# Reading a minibinder's interface with a NUDIX domain protein

The starting design is a 73-residue minibinder that rests its first and fourth helices and its tail against a NUDIX domain-containing protein from Phenylobacterium sp. Nothing here is measured in a lab: the structures and the effect of each change are all computed.

Target: MRKVRATPPSSEPRVIFSTTVDWGASRLQLQLVLSDTPPPDALLTSVRGVVFQRGKVVMVTDPDGSFHVMPGGRRETSEDEQRTLRREIAEETGYSVAAATRIGHLAFEHLTPCPPGYPYPYPSFIQSLFVVEAGAFRRAAIVRDGWETSSRLISIQAALSKVRPDQRVLLRAAIDRRTPCA

Starting design: MRKKLLKKLLKKFAAFLRKKRAEAAAAGPKAEYSYNPLNYLPEFAKKNKVPEDIEIAIFSVVADKSGGMKPSS

The predicted pose of the binder on its target:
Amino acid sequence: MRKVRATPPSSEPRVIFSTTVDWGASRLQLQLVLSDTPPPDALLTSVRGVVFQRGKVVMVTDPDGSFHVMPGGRRETSEDEQRTLRREIAEETGYSVAAATRIGHLAFEHLTPCPPGYPYPYPSFIQSLFVVEAGAFRRAAIVRDGWETSSRLISIQAALSKVRPDQRVLLRAAIDRRTPCA
Amino acid sequence: MRKKLLKKLLKKFAAFLRKKRAEAAAAGPKAEYSYNPLNYLPEFAKKNKVPEDIEIAIFSVVADKSGGMKPSS
């Protein structure tokens, strides 16, 4: 009798990274979850993408000099994930979205009391994550609002060596989700 | 909301943070690893007498745009 069965289709969510993070006075659990399924809409605050063009990925540098590989931001009223993704990627990087594939999501759970004036759902909220294949670049699409990020394409290998560990886990998951050339 | 003031204070906060990040990097790997921009907002807001509604707006923008969650380890 075989002890191991054939693996079922990969619709099952998988936590591939878990940590605690500080947001001001708040402490939260953060999980990176691989999933093919959209998260509950009521918890969805933001949409982010890892943006590729051939062998390169967009690296975002924040105004404080730190950097990451997941441009994105808060959904607006009545936006679905795809509208949020297309708008935020264009506004932050200047790239259109030629293709998008779900990676899963970042799941946040507050471990401390709700802050005053808190703008997100409590105690739980979610940020969706996509692989993006970049389309055309339009500098005019970039929005400047006082927290002015910059971005550039760098090689995937350089990005893997430069980013912090949580970003590296995300970047590897994004690479695995890309559709390689046949 | 006063969008012009928010934009001005976001630029000031970014400059303040560049100094804090450089100080953390100079203090060694533990301090650099623990750097989190939102932990400096109360100090910045006090020094610059930032109105409460603007401080909340700064928090929202930075939290949303930074991608800047660090693992606790």

Below, residues belong to the binder unless marked as the target's. Leu10, Ala14, Leu17, Val61 and Val62 gather around target Trp147, while Leu38, Phe59, Ala63 and Met69 meet target Trp23. Asp64 pairs with target Arg48, and Lys65 with target Asp145. Each variant is made from the current lead, initially this design, and compared with it.

## 1. L38P + K70Y

What does L38P + K70Y do? It is predicted to weaken binding. Leu38 lies against target Trp23, whereas proline loses that contact and may distort helix 3. Tyr70, like the lysine before it, only grazes the target. Neither change is kept.

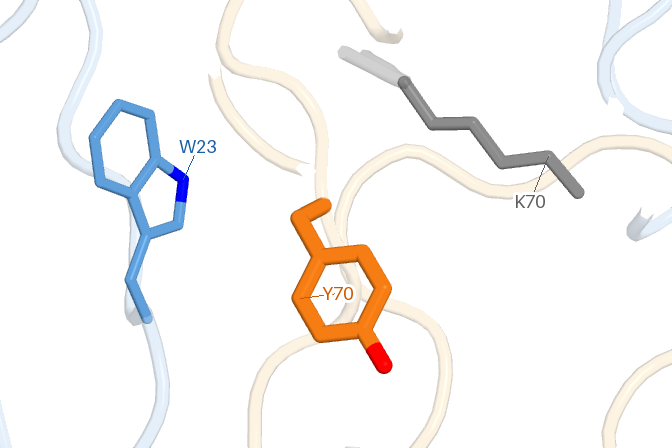
K70Y beside target Trp23, with the old binder laid onto the new pose, the old side chain gray, the new one orange and target residues blue. Only one of the repeated predictions is pictured each time, with dashes for its possible hydrogen bonds; the discussion ignores those that don't recur across predictions.

## 2. G67S + G68E

How does the tail take G67S + G68E? Predicted binding is about the same, so the lead stays. Ser67 replaces glycine's backbone hydrogen bond to target Arg164 with a bond to target Arg48, perhaps an even trade. Glu68 merely brushes target Ser66.

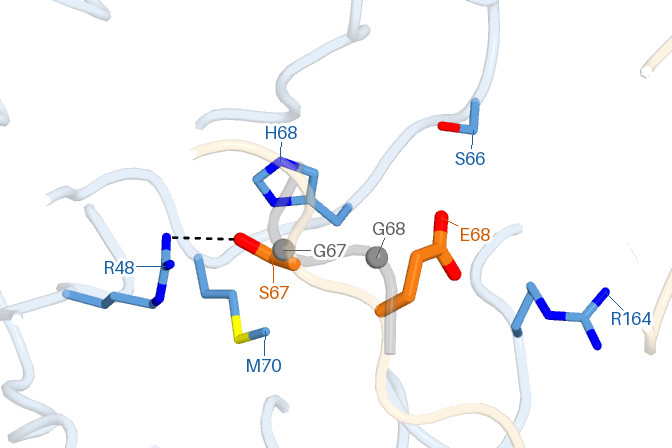
G67S + G68E with target Arg48, Ser66, His68, Met70 and Arg164.

## 3. L17D + V61I

What follows from L17D + V61I, in helices 1 and 4? The variant is a far poorer predicted binder and is dropped. It cannot be placed reliably, so any explanation is tentative. Both original residues touch target Trp147, and Leu17 also lies against target Asp64, which could repel an aspartate.

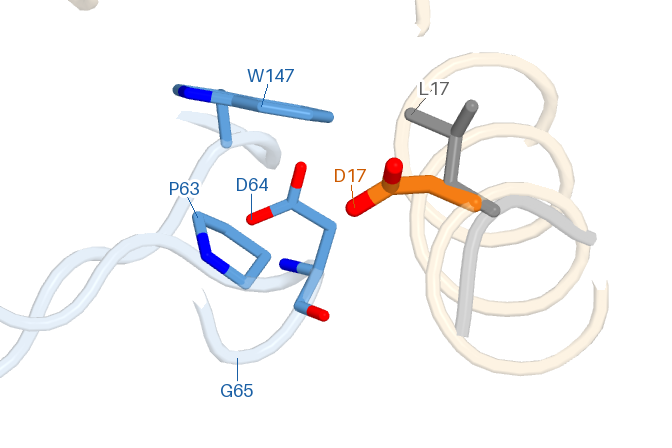
L17D, laid onto the earlier design's pose, with target Asp64 and Trp147.

## 4. V62L + K65M

How does helix 4 respond to V62L + K65M? The pair is computed to be unfavorable and is set aside. Both positions still touch target Trp147, but uncharged methionine cannot keep lysine's salt bridge to target Asp145. That loss may matter, as may leucine's extra bulk.

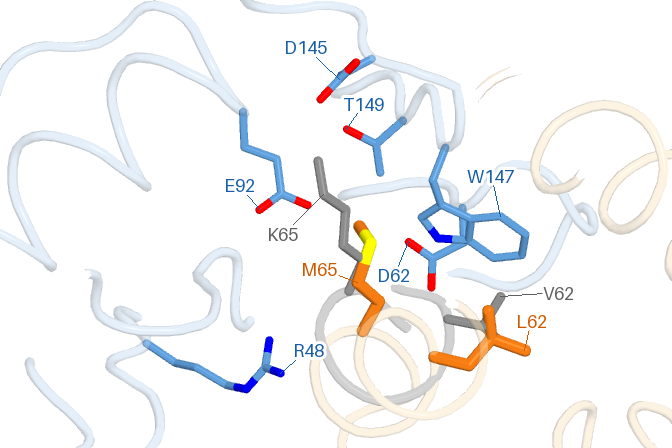
V62L + K65M with target Glu92, Asp145 and Trp147.

## 5. K7E + L17K

And K7E + L17K, both in helix 1? This is expected to reduce affinity sharply, leaving the lead in place. The modelled pose is too uncertain to read. Glu7 might repel target Asp145, which Lys7 touches, and Lys17 puts a charge where leucine covers target Trp147.

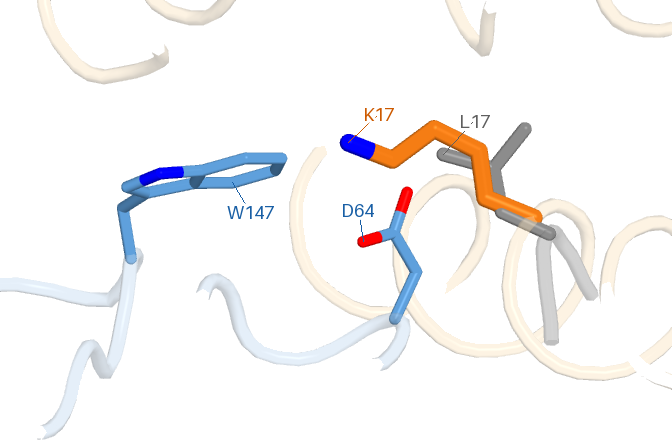
L17K with target Asp64 and Trp147.

## 6. L38F + D64I

What comes of L38F + D64I? Expected affinity hardly moves, and the lead is unchanged. Phe38 keeps leucine's contact with target Trp23. Ile64 gives up aspartate's salt bridge to target Arg48 but retains the backbone bond and fits against target Ser46, Gly73, Arg74 and Tyr120. Packing may compensate for the lost charge.

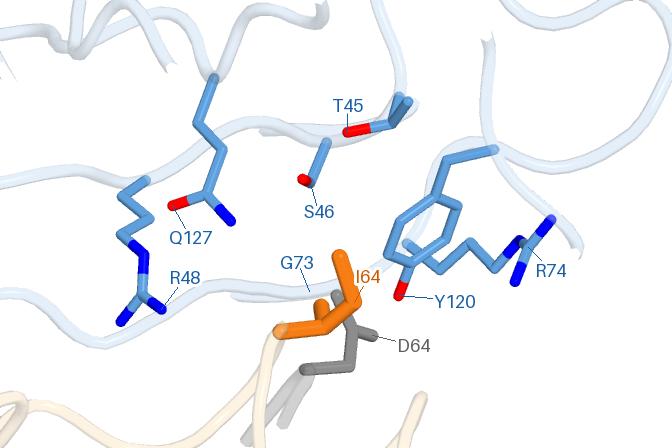
D64I with target Ser46, Arg48, Gly73, Arg74 and Tyr120.

## 7. Y35F + S60Q

What is the effect of Y35F + S60Q? It is predicted to impair binding and is discarded. Phenylalanine lacks the hydroxyl of loop residue Tyr35, and the hydrogen bond to target Asp64 disappears, a plausible cause. In helix 4, Gln60 only skims the target, as serine does.

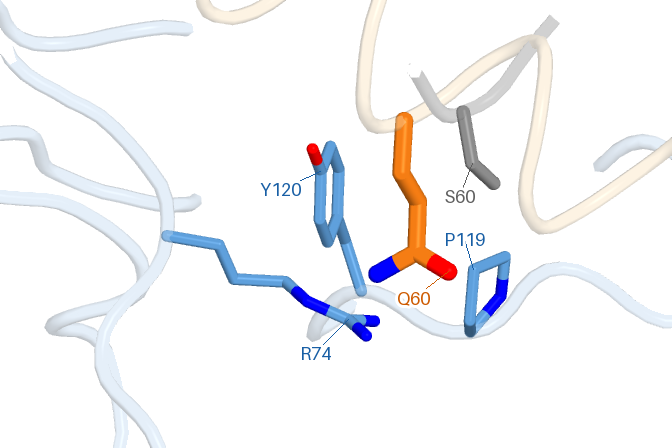
S60Q with target Arg74, Pro119 and Tyr120.

## 8. E52K + K70Y

Where does E52K + K70Y leave the design? It is a better predicted binder and becomes the current lead. Position 52, in helix 4, makes no lasting contact with either charge, and Tyr70 touches only lightly. Ser72 gains a hydrogen bond to target Asp22, but the contacts do not reveal which change helps.

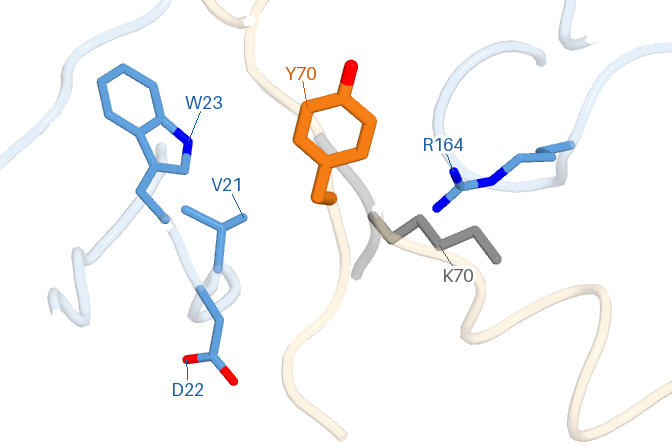
K70Y with target Val21, Asp22, Trp23 and Arg164.

## 9. K65Q + G67Y

How does K65Q + G67Y compare? The variant is predicted to weaken binding and is not kept. Gln65 still lies on target Trp147 but loses lysine's salt bridges to target Glu92 and Asp145, while Tyr67 adds no firm contact. As with methionine, the missing positive charge is a likely contributor.

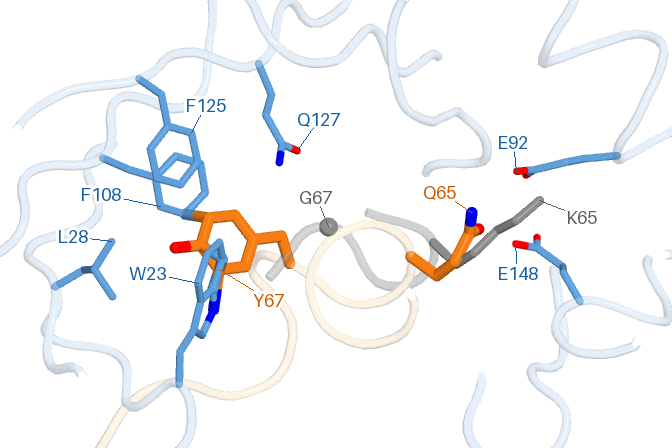
K65Q + G67Y with target Trp23, Glu92, Phe108 and Gln127.

## 10. K7E + G67M

What about K7E + G67M? The pair is computed to be roughly neutral, so the lead stands. Met67 settles against target Arg48 and Met70, which glycine only grazes. Glu7 still touches target Asp145, and its apparent tolerance points toward L17K as the trouble in variant 5.

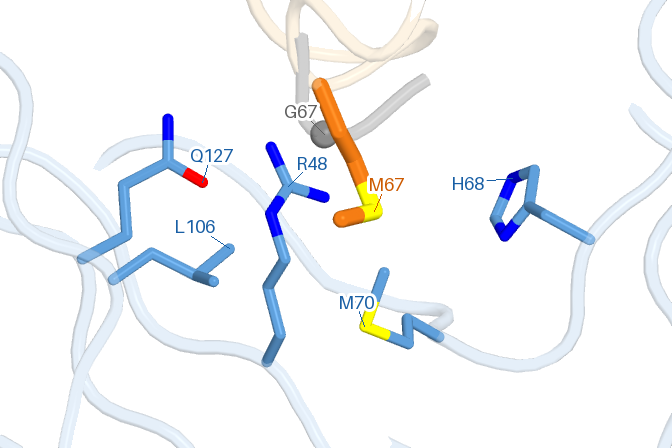
G67M with target Arg48, His68 and Met70.

## 11. R21K + Y70H

Does R21K + Y70H make a difference? Predicted binding is essentially level, and the lead remains. In helix 1, Lys21 loses arginine's hydrogen bond to the backbone of target Gly65 but still touches target Ser66. His70 is as peripheral as tyrosine, so neither position seems demanding here.

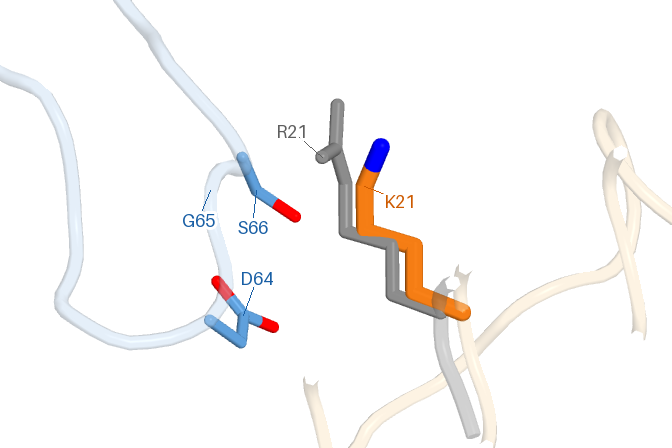
R21K with target Asp64, Gly65 and Ser66.

## 12. P42E + G68L

What happens with P42E + G68L? It is expected to enhance affinity and takes over as the current lead. Neither new residue holds a lasting contact, and glycine's backbone bond to target Trp23 is gone. Phe59, however, now reaches target Tyr118, Pro119 and Tyr120. The benefit may be indirect, perhaps from reshaping helix 3 or the tail.

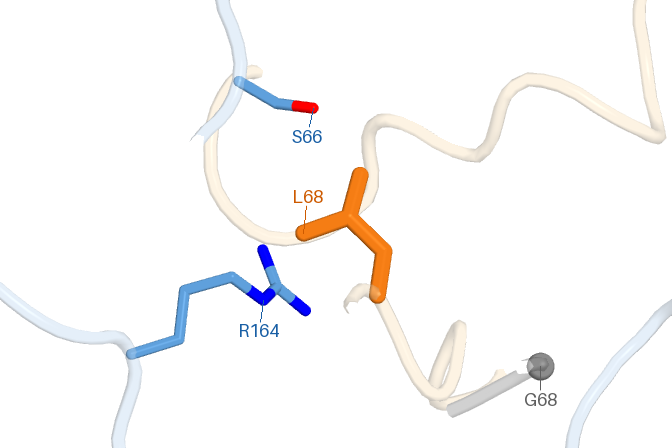
G68L with target Ser66 and Arg164, the old binder laid onto the new pose.

## 13. L68F + Y70W

How do the larger rings of L68F + Y70W fare? They make a poorer predicted binder and are dropped. Phe68 gains contact with target Ser66 and Arg164, and Trp70 with target Val21 and Leu30. Yet Phe59 leaves target Tyr118, Pro119 and Tyr120, suggesting that the added bulk disturbs more useful packing.

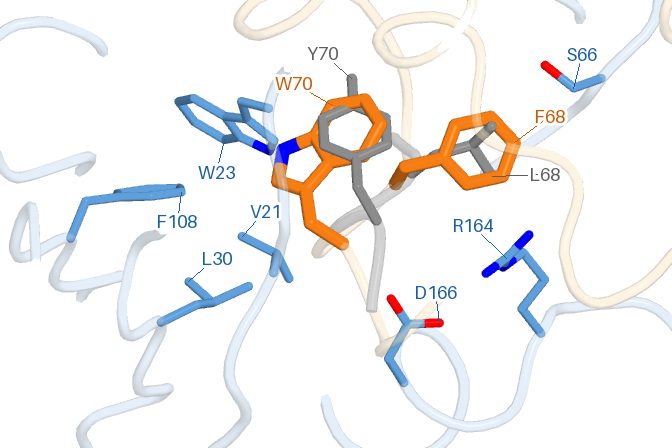
L68F + Y70W with target Val21, Leu30, Ser66 and Arg164.

## 14. L17E + D64E

What does L17E + D64E bring? It is computed to be strongly unfavorable and is rejected. Glu17 all but loses leucine's contacts with target Asp64 and Trp147. Glu64 keeps its hydrogen bonds to target Ser46 and Tyr120 but loses aspartate's salt bridge to target Arg74. Charge at position 17 is the recurring suspect, though never tested alone.

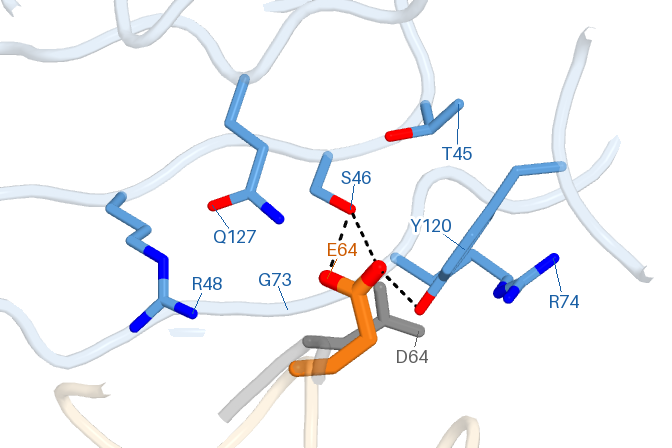
D64E with target Ser46, Arg48, Arg74 and Tyr120.

## 15. L38G + G67K

How does moving a glycine, with L38G + G67K, play out? It is predicted to impair binding severely, so the lead holds. Gly38 gives up leucine's packing on target Trp23 and may loosen helix 3. Lys67 gains a salt bridge to target Glu92 but sits close to the like charge of target Arg48.

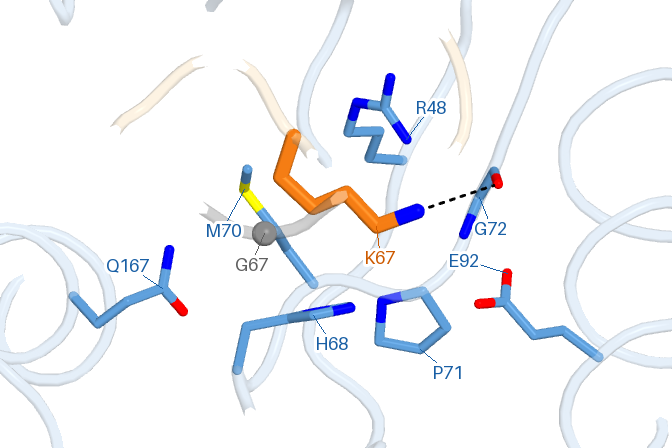
G67K with target Arg48, His68, Met70 and Glu92.

## 16. Y33D + M69L

What results from Y33D + M69L? The variant is predicted to strengthen binding and becomes the current lead. Leu69 trades methionine's contact with target Leu30 for target Phe17, Leu32, Met70 and Leu106, a greasy patch that plausibly suits it. In helix 2, Asp33 loses tyrosine's packing but keeps the backbone bond to target Arg164, whose charge it may complement. Either change could be responsible.

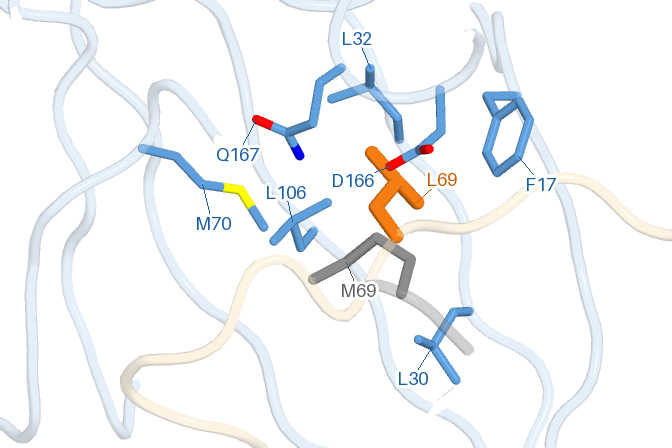
M69L with target Phe17, Leu30, Leu32, Met70 and Leu106.

## 17. F59L + Y70Q

What is the outcome of F59L + Y70Q? It is expected to reduce affinity and is not adopted. Phe59 spans target Trp23, Leu28, Tyr118 and Phe125, whereas the smaller leucine retains only Trp23 from that group. Gln70 loses tyrosine's packing on target Arg164. Both rings may be contributing useful surface.

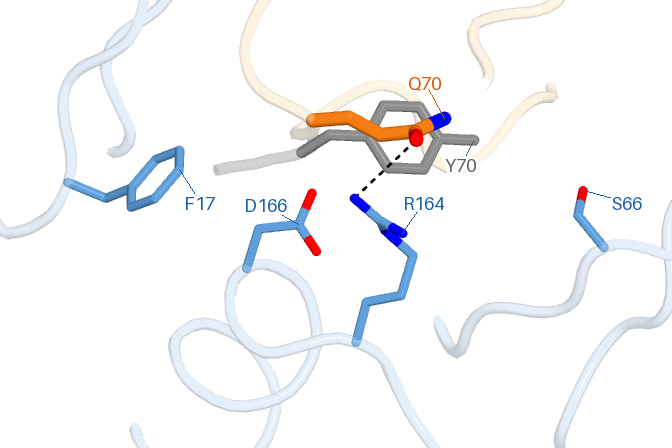
Y70Q with target Phe17, Ser66, Arg164 and Asp166.

## 18. R18E + D33P

How does the design respond to R18E + D33P? It is a much poorer predicted binder and is discarded. In helix 1, Arg18 bonds to the backbone of target Pro63 and touches target Asp64; glutamate does neither and may be repelled. Pro33, which has no backbone NH, loses the bond to target Arg164.

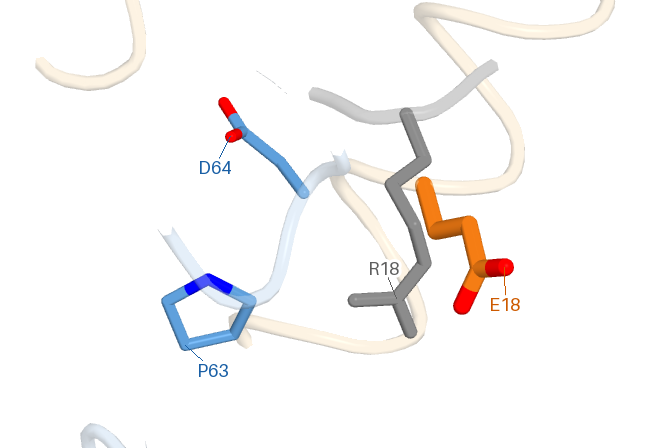
R18E with target Pro63 and Asp64.

## What this target wants

The best design is variant 16, carrying Y33D + P42E + E52K + G68L + M69L + K70Y. It is a far better predicted binder than the start, with a confidently modelled interface.

Final design: MRKKLLKKLLKKFAAFLRKKRAEAAAAGPKAEDSYNPLNYLEEFAKKNKVPKDIEIAIFSVVADKSGLLYPSS

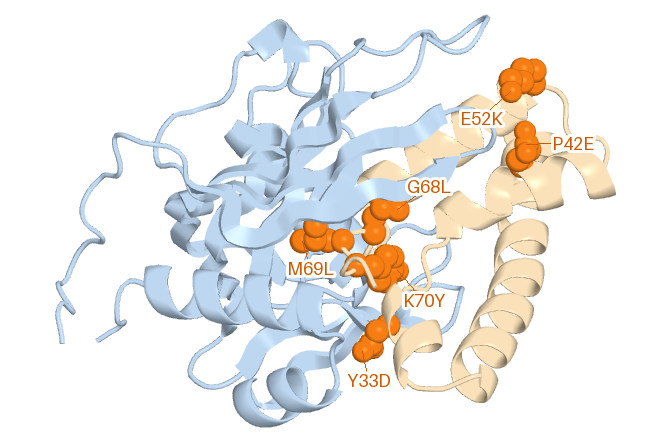
The final complex, with the target pale blue, the binder pale orange and side chains that differ from the start as orange spheres.

Because the changes come in pairs, advice on single positions is inference. The predictions favor hydrophobic cover for the target's tryptophans: Leu17, Val61 and Val62 at Trp147, and the ring of Phe59 at Trp23 and its aromatic neighbors. They also favor leucines in the tail, where Leu68 finally rests on target Leu30 and Phe108, and Leu69 on the patch around target Phe17.

Among polar contacts, they favor Arg18 and the Tyr35 hydroxyl near target Asp64, and a positive Lys65 among the target's acidic residues. Position 64 appears to accept aspartate or isoleucine, and position 67 glycine, serine or methionine.

The predictions argue against charge at 17, glutamate at 18, proline at 33, proline or glycine at 38, lysine at 67 beside target Arg48, and the bulky pairing of Phe68 with Trp70.